Mutations in a minibinder designed against a diguanylate cyclase

The target is a diguanylate cyclase from Gammaproteobacteria, or possibly one domain of it.

Target sequence: MASTDNLTGLSNSRSFYLDLGNEILRSIRYKHVFSLSYIDIDNFKSINDSIGHLKGDELLISVARCLISSLRKTDIIARLGGDEFAVIFPETSQEEVKSAFAKASEELKYRMRKNKWQVSFSVGIVTFETLPMDIKEAMKIADELMYSVKNNKKNDVAFKVWQGKA

Starting binder sequence: NEEETKEERKERKKQIKRIEKMLKKAKKEKKEPEKSLKGGDEEAEAEIEFYEEYIRMLEEDLAELQ

Computed backbone of the complex, before any changes:
């Protein structure tokens, strides 16, 4: 029944799910868009196996700290488990989220290089301009976008505007 | 509860209060689209359905914590 990830101190998956629901309701009430990102560390298991679990944990903590320091205070950051992270960007359009994530991406690349961790990230970012059917659908859309990057070339960020089912 | 530490009980009670606050807010806010639906705004139905699903989720989480 914890609300945070013990390793990183970020929100955990359960708390993130509730926070996503709350943001969808805020978007209904105030007629604002929001953006949702899923982030995966490319080849983390291989890297963790080669540098050891303690160094893998240091990598995860560094990613968490980087996201916290480079994103807005109102952005909601979570570790979903393993090497997966997620971010809710309240009241944030696609143009705005592209700018916000570019800053975070540069800081992530710098931190990984500084620590000599040869990792990259597969990222899916969805901007919701219409109401998703439910919280599970919102998460699925962002998750599938992230996995499309991971299953293709990795080390990339894909953007999508959700305007409902076609 | 028979196996819960003091710290775990404190965290559980915090989470209960958080969910109760979220639930109260969601129920209050759902009244706005309900008024719109009565006034003929057919699009309010989708908003009401989202509130109802979220309220159901919060109620389930609250029951699990209690």
């Amino acid at each position: 029944m914890a609300s945070t990830d013990n390793l990183t101190g970020l929100s955990n998956s359960r708390s993130f799910y509730l926070d996503l629901g709350n943001e969808i309701l805020r978007s209904i009430r105030y007629k604002h868009v929001f953006s949702l990102s899923y982030i995966d560390i490319d080849n983390f298991k291989s890297i963790n196996d080669s540098i050891g679990h303690l160094k893998g944990d240091e990598l995860l903590i560094s990613v968490a700290r980087c996201l916290i320091s480079s994103l807005r205070k109102t952005d909601i950051i979570a570790r979903l488990g393993g090497d997966e992270f997620a971010v809710i960007f309240p009241e944030t359009s696609q143009e705005e989220v592209k700018s916000a994530f570019a800053k975070a991406s540069e800081e992530l690349k710098y931190r990984m290089r500084k620590n000599k961790w040869q990792v990259s990230f597969s990222v899916g970012i969805v901007t919701f301009e219409t109401l998703p059917m439910d919280i599970k659908e919102a998460m699925k859309i962002a998750d599938e976008l992230m996995y499309s990057v991971k299953n293709n070339k990795k080390n990339d960020v894909a953007f999508k505007v959700w305007q409902g089912k076609a | 509860n028979e196996e819960e530490t003091k710290e775990e009980r404190k965290e559980r009670k915090k989470q209960i209060k958080r969910i109760e606050k979220m639930l109260k807010k969601a129920k209050k806010e759902k009244k706005e689209p309900e008024k719109s639906l009565k006034g003929g705004d057919e699009e309010a139905e989708a908003e009401i359905e989202f509130y109802e699903e979220y309220i159901r989720m919060l109620e389930e989480d609250l029951a699990e914590l209690q």

All structures and changes in binding described here are computational predictions, unconfirmed by measurement.

The first mutant carries Tyr54→Gln in the binder's second helix. The tyrosine lies against target Gly21, Asn22, Leu25 and Ile135 and hydrogen-bonds to the backbone of target Leu18. The mutation is predicted to diminish binding. The mutant cannot be placed reliably, perhaps because glutamine lacks the broad ring that covers this largely nonpolar patch.

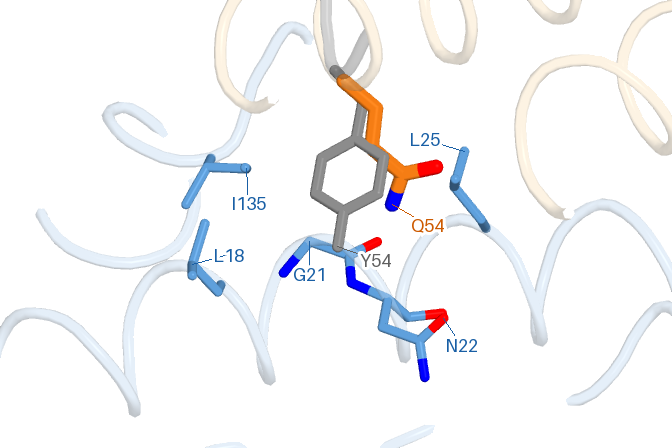
Tyr54→Gln overlaid on the parent pose near target Leu18, Leu25 and Ile135, with the old side chain gray, the new one orange and target residues blue. Throughout, dashed lines are the polar contacts of just the one model drawn; the discussion ignores those that don't recur across predictions.

Arg18→Asn and Tyr54→Lys together replace the same tyrosine and a first-helix arginine that forms a salt bridge with target Asp19. Predicted binding is essentially unchanged, and the starting design remains the parent sequence. No dependable pose emerges, so contacts cannot explain the result, and it is weak evidence that either residue is dispensable.

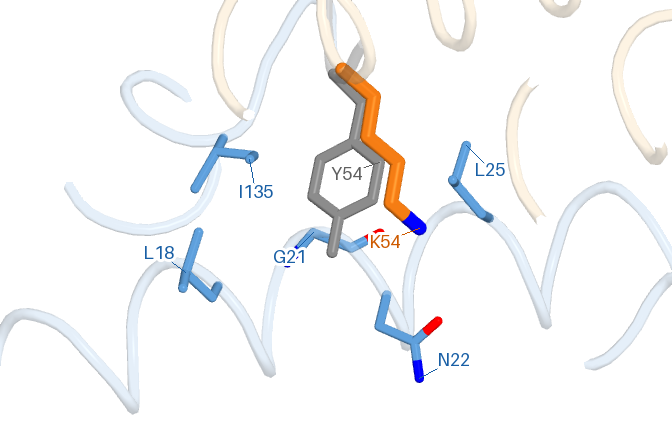
Tyr54→Lys overlaid on the parent pose near target Gly21, Asn22 and Leu25.

Glu11→Asp and Met22→Tyr both fall in the first helix, where the glutamate hydrogen-bonds to target Ser3 and the methionine touches target Leu18. The pair is predicted to boost binding greatly and becomes the parent sequence. Asp11 keeps the Ser3 bond, adds bonds to the backbone of target Ala2 and Ser3, and touches target Met1. Tyr22 covers target Leu18 and Asn22 and hydrogen-bonds to target Asp19. The shorter acid may fit the target's N-terminal loop better, while tyrosine combines packing with a polar bond, but their contributions cannot be separated.

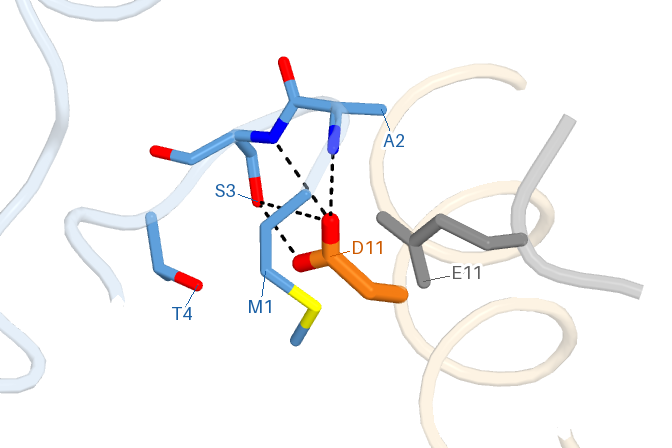
Glu11→Asp beside target Met1, Ala2, Ser3 and Thr4.

The next mutant combines Asp11→Glu, Glu47→Gln, Phe50→Leu and Leu65→Gln. In the parent sequence, Asp11 grips the N-terminal loop, Glu47 meets target Ile28 and Arg29, Phe50 rests on target Ile24, Leu25 and Met133 to Ile135, and Leu65 grazes target Ala2. A large loss of binding is predicted. Glu11 forfeits the backbone bonds, Gln47 loses the Arg29 salt bridge, Leu50 reaches only target Ile28 and Leu131, and Gln65 touches target Met1. Any of the losses could be responsible.

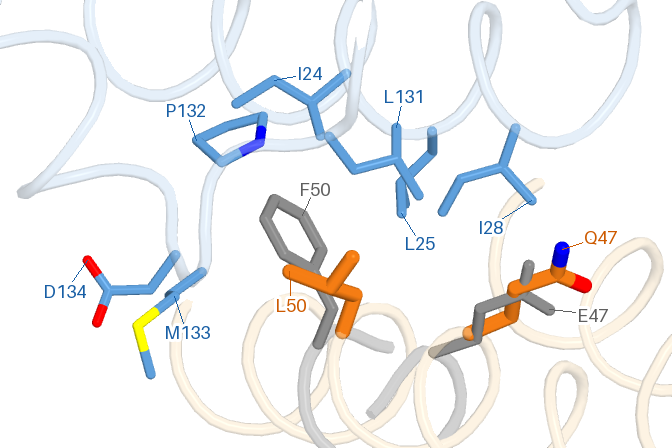
Phe50→Leu and Glu47→Gln near target Ile24, Leu25, Ile28 and Leu131 to Asp134.

Asp11→Asn alters only the residue bonded to target Ala2 and Ser3, keeping its size but removing its charge. This is predicted to diminish binding sharply. Asn11 merely brushes Ser3, which suggests that the loop's backbone amides and serine hydroxyl need the two accepting oxygens of a carboxylate.

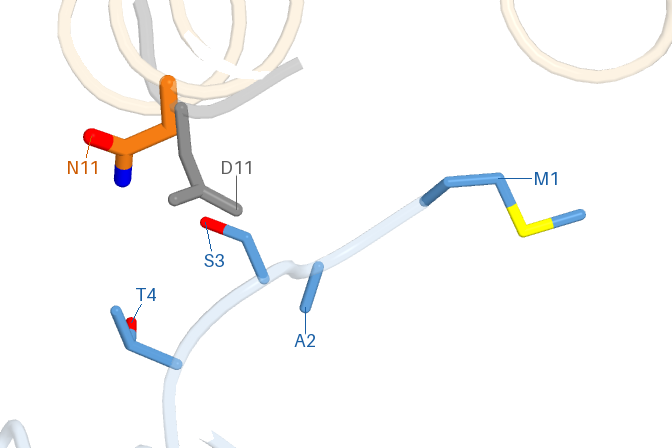
Asp11→Asn beside target Met1 to Thr4.

Gln15→Leu and Glu29→Val replace polar first-helix residues, the former touching target Ala2 and Ser3 and the latter target Arg29. Binding is expected to diminish. Leu15 keeps the same neighbors and Val29 adds target Leu25, but binder Tyr54 and Leu58 lose their packing against target Leu18, and binder Asp61 loses its salt bridge with target Arg14. The added nonpolar contact apparently fails to offset these losses.

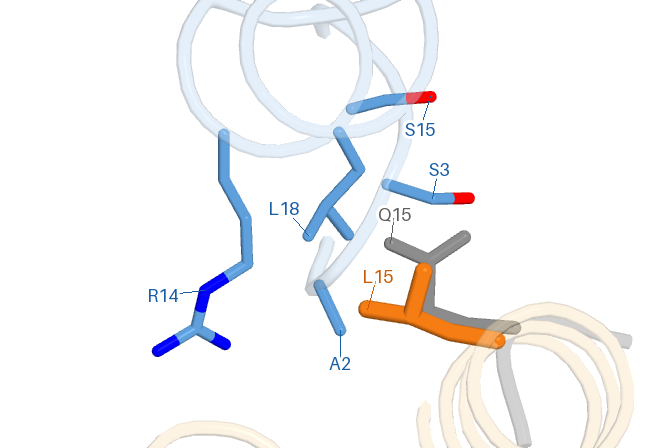
Gln15→Leu near target Ala2, Ser3 and Ser15.

Phe50→Ala and Leu65→Trp change the ring lying between target Leu25 and Ile135 and the leucine that skims target Ala2. The model predicts greatly diminished binding and finds no trustworthy pose. Alanine probably leaves a hydrophobic site unfilled, although the bulky tryptophan may also interfere.

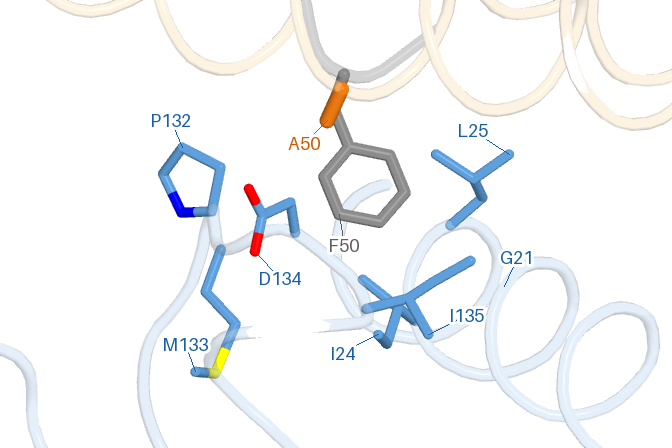
Phe50→Ala near target Ile24, Leu25 and Met133 to Ile135.

Ile19→Met and Glu29→Lys affect binder residues that touch target Leu18 and Arg29, respectively. Predicted binding falls steeply. The binder adopts another pose, in which neither new residue holds a consistent contact. Lysine may be repelled by target Arg29, but the methionine's effect is not isolated.

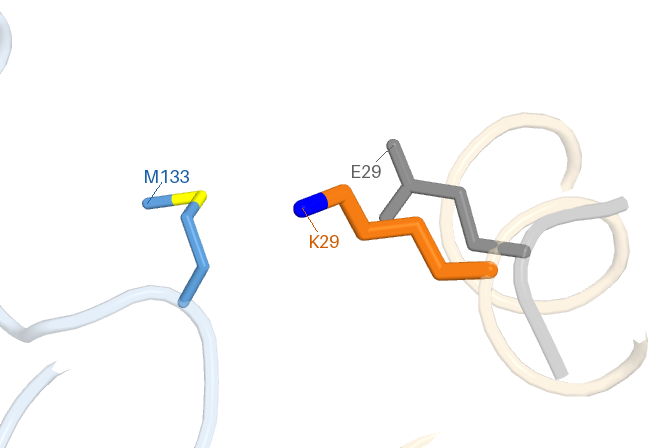
Glu29→Lys near target Met133, with the parent overlaid on the new pose.

Tyr22→Leu, Glu29→Pro, Tyr51→Asn and Leu65→Lys come together. The original residues meet, in order, target Leu18, Asp19 and Asn22; target Arg29; target Leu25; and, faintly, target Ala2. No appreciable change in binding is predicted, and the parent sequence stays. The binder sits differently, with none of the four new residues steadily engaged, so the result says little about tolerance at the original interface.

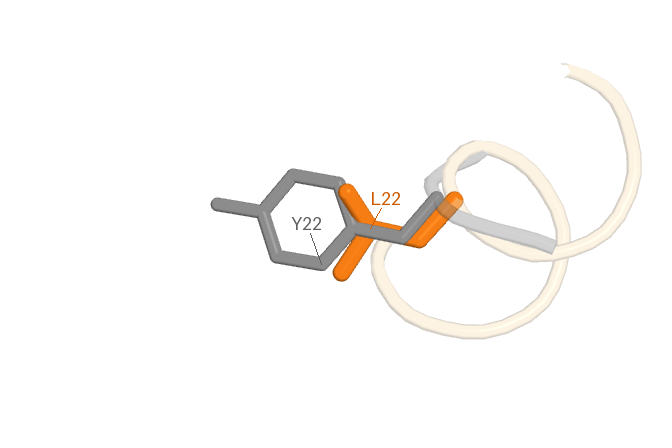
Tyr22→Leu, with the parent overlaid on the new pose and no target residue close enough to draw.

Another mutant carries Lys25→Pro, Glu29→Asp, Tyr54→Lys and Asp61→Glu. Binder Lys25 sits near the like-charged target Arg26, Glu29 touches target Arg29, Tyr54 spans target Leu18 to Leu25, and Asp61 pairs with target Arg14. The combination is predicted to diminish binding severely, and its placement is uncertain. Proline may disrupt the first helix, and lysine is probably a poor substitute for the ring.

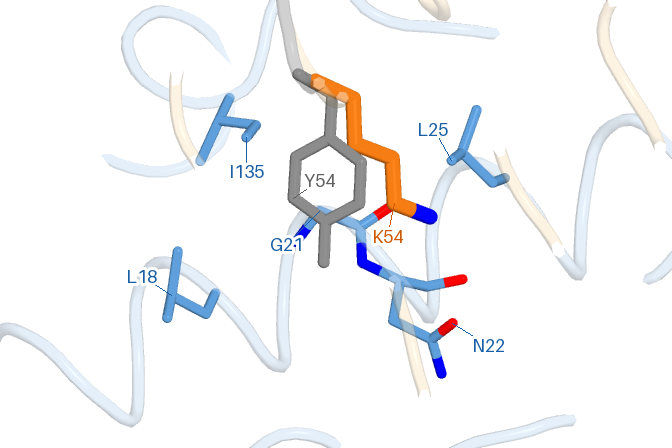
Tyr54→Lys overlaid on the parent pose near target Leu18, Leu25 and Ile135.

Glu7→Gln and Tyr22→Asn modify the binder's contacts with target Met1 and with target Leu18, Asp19 and Asn22, respectively. Computed binding is much diminished, with no reliable pose. Asparagine may be too short to replace the tyrosine's packing and hydrogen bond, though the lost charge at position 7 could matter too.

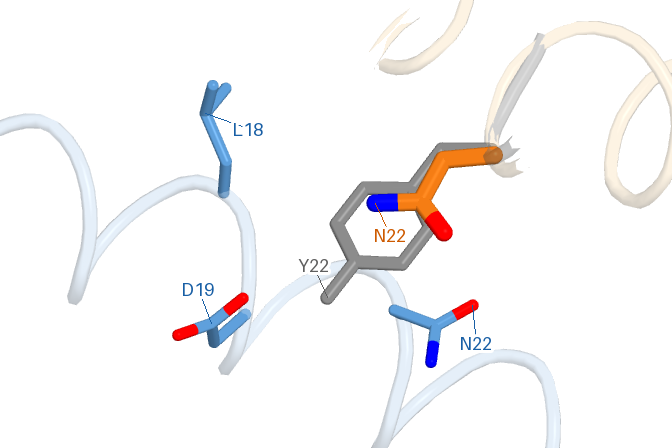
Tyr22→Asn overlaid on the parent pose near target Leu18, Asp19 and Asn22.

Glu29→Asp and Tyr54→Asn shorten the acid beside target Arg29 and replace the ring bonded to the backbone of target Leu18 and Asn22. The prediction is a large drop in binding. The complex cannot be modelled with confidence, as with every replacement of Tyr54 so far, suggesting that the ring helps seat the binder.

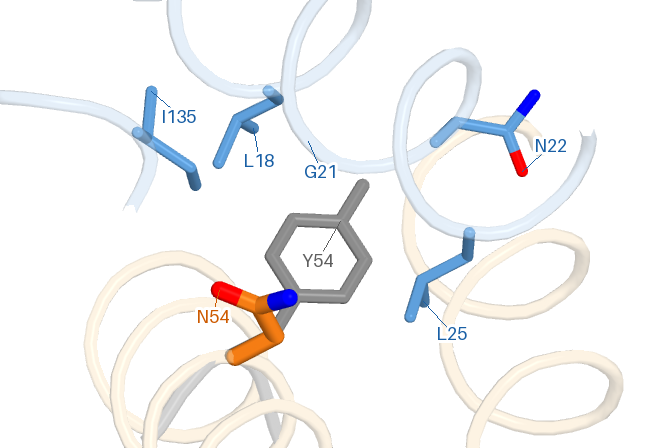
Tyr54→Asn overlaid on the parent pose near target Leu18, Gly21 and Leu25.

Glu29→Asp alone trims one methylene from the side chain touching target Arg29. It is predicted to diminish binding. Asp29 forms a salt bridge with the arginine, but binder Asp11 loses target Met1 and its bond to target Ala2, and binder Gln15 also leaves Ala2. The local gain may come at the expense of the helix's other end.

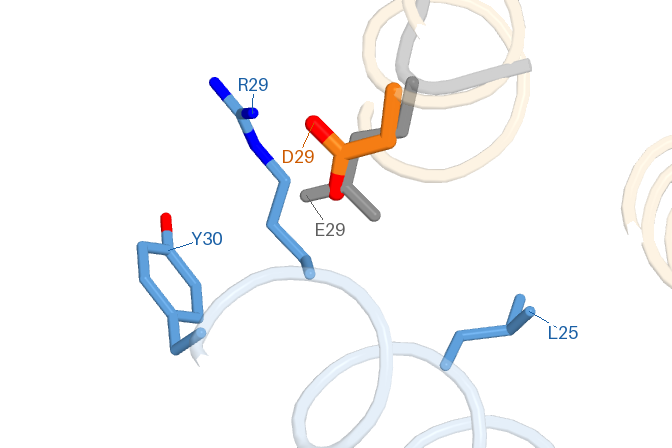
Glu29→Asp near target Leu25, Arg29 and Tyr30.

Lys25→Gln neutralizes the binder's positive charge near target Arg26. A boost in binding is predicted, and this mutant becomes the parent sequence. Gln25 only brushes target Asn22 and Arg29, while binder Met57 gains contact with target Leu18. Relief of charge repulsion is the likeliest explanation.

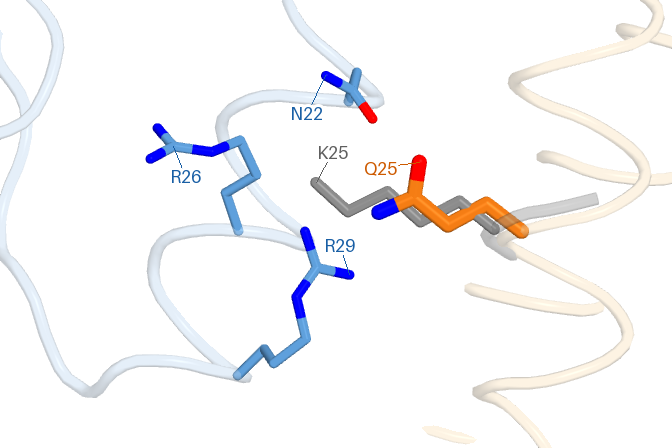
Lys25→Gln near target Asn22, Arg26 and Arg29.

Arg18→Lys is then paired with Glu29→Asp. The binder's arginine bonds to target Ser15 and Asp19, and its glutamate now forms a salt bridge with target Arg29. The pair is predicted to boost binding and is carried forward. Both new residues preserve these interactions, and binder Gln25 settles against target Arg29, so the contacts explain little of the gain. Since Asp29 alone was unfavorable earlier, the benefit may come from Lys18 or depend on the neighboring Gln25.

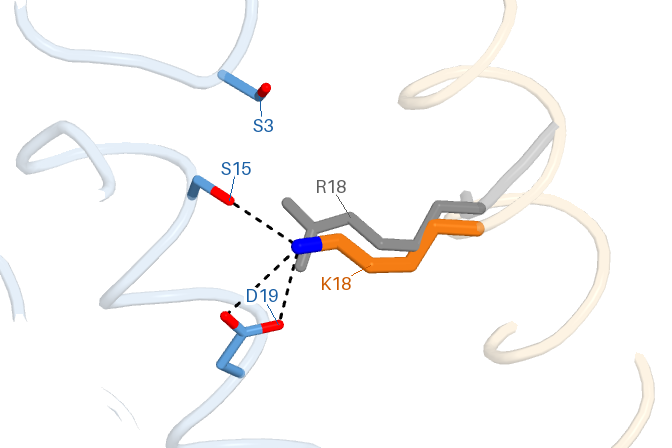
Arg18→Lys near target Ser3, Ser15 and Asp19.

Ala44→Lys and Asp61→Ala alter a second-helix residue with no consistent target contact and the acid paired with target Arg14. Predicted binding holds about level, and neither mutation is kept. Lys44 stays off the target, while Ala61 trades the salt bridge for contact with target Leu18. New packing of binder Glu47 and Tyr51 against target Ile28 may compensate.

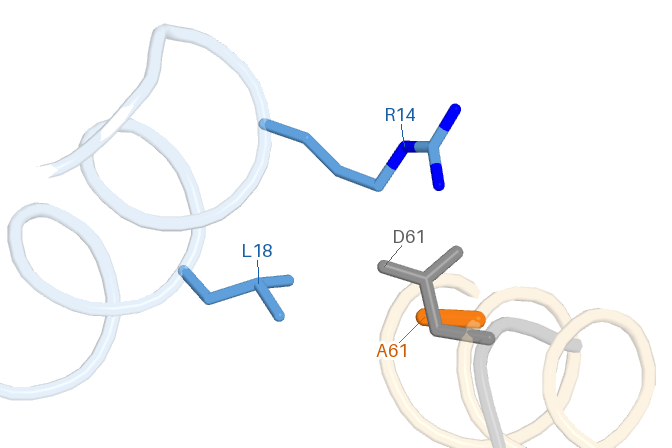
Asp61→Ala near target Arg14 and Leu18.

Gln15→Glu and Glu47→Leu replace a glutamine touching target Ala2 and Ser3 and a glutamate that grazes target Ile28 and Met133. Binding is predicted to stay much the same, so the parent sequence stands. Glu15 hydrogen-bonds to target Ser15 but leaves Ala2, Leu47 rests on Ile28, and binder Asp29 loses its packing against target Arg29. Gains and losses seem to cancel.

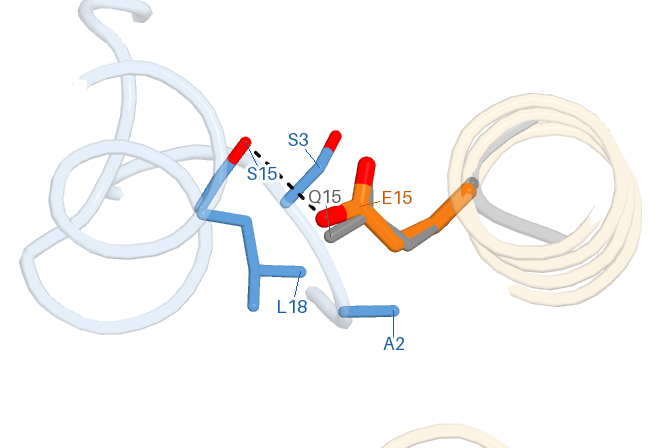
Gln15→Glu near target Ala2, Ser3 and Ser15.

Asp11→Ser, Lys18→His, Glu47→Asp and Met57→Gln span both helices. Asp11 holds the target's N-terminal loop, Lys18 bonds to target Ser15 and Asp19, Glu47 skims target Ile28 and Met133, and Met57 lies against target Tyr17 and Leu18. These mutations are predicted to diminish binding greatly, and no credible pose results. Losing the carboxylate at position 11 is a plausible cause, given the asparagine mutant, but the others may contribute.

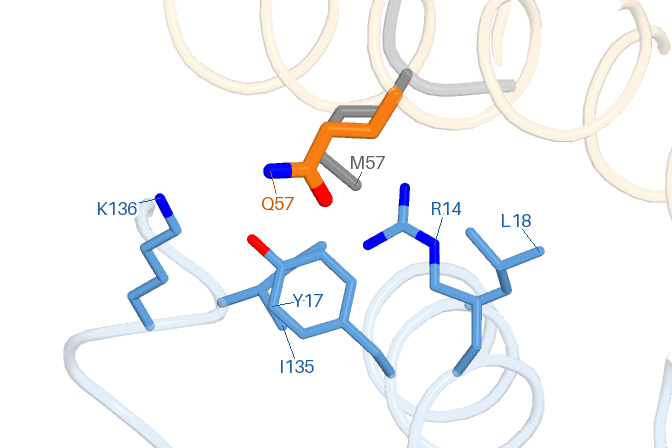
Met57→Gln overlaid on the parent pose near target Tyr17, Leu18 and Ile135.

Gln15→Glu and Glu47→Leu return alongside Gly39→Ala and Tyr51→Ile. Gln15 touches target Ala2 and Ser3, Glu47 grazes target Ile28 and Met133, Gly39 has no steady partner, and Tyr51 touches target Leu25. The set is predicted to boost binding and is retained. Glu15 again bonds to target Ser15, Leu47 now reaches both Ile28 and Met133, Ile51 keeps Leu25, and Ala39 stays clear of the target. Because the first two mutations were neutral as a pair, the gain appears to require Ala39, Ile51 or both. Alanine may stabilize the binder's helix, and isoleucine may let Leu47 fit more closely.

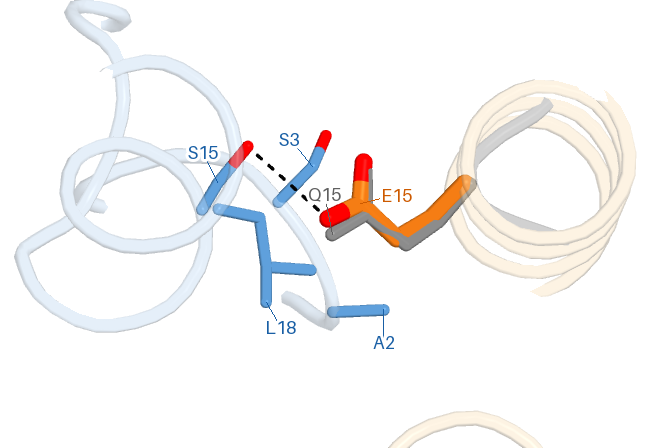
Gln15→Glu near target Ser3, Ser15 and Leu18.

This mutant is the best design overall, with a confidently modelled interface and far stronger predicted binding than the starting sequence.

Final binder sequence: NEEETKEERKDRKKEIKKIEKYLKQAKKDKKEPEKSLKAGDEEAEALIEFIEEYIRMLEEDLAELQ

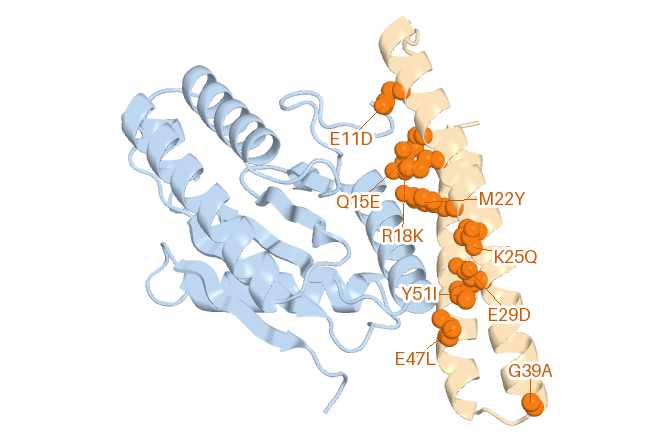
The final complex, with the target pale blue, the binder pale orange and side chains that differ from the start as orange spheres.

The predictions favor a binder that covers the target's nonpolar surface and matches the polar groups around it. Aromatic rings at binder positions 50 and 54 lie over target Leu25 and Ile135, supported by hydrophobic residues at 19, 47, 51, 57 and 58. Tyrosine at 22 both covers target Leu18 and bonds to target Asp19. The target's N-terminal loop favors aspartate at binder position 11, where even asparagine is predicted to diminish binding sharply.

Around the edge, the favored design has a positive residue at 18 facing target Asp19, neutral glutamine at 25 near target Arg26, and acids at 29, 61 and 64 facing target Arg29 and Arg14, although the salt bridge from 61 appears expendable. The predictions argue against removing the rings at 50 and 54, altering Asp11, or placing positive charge beside target Arg26 and Arg29.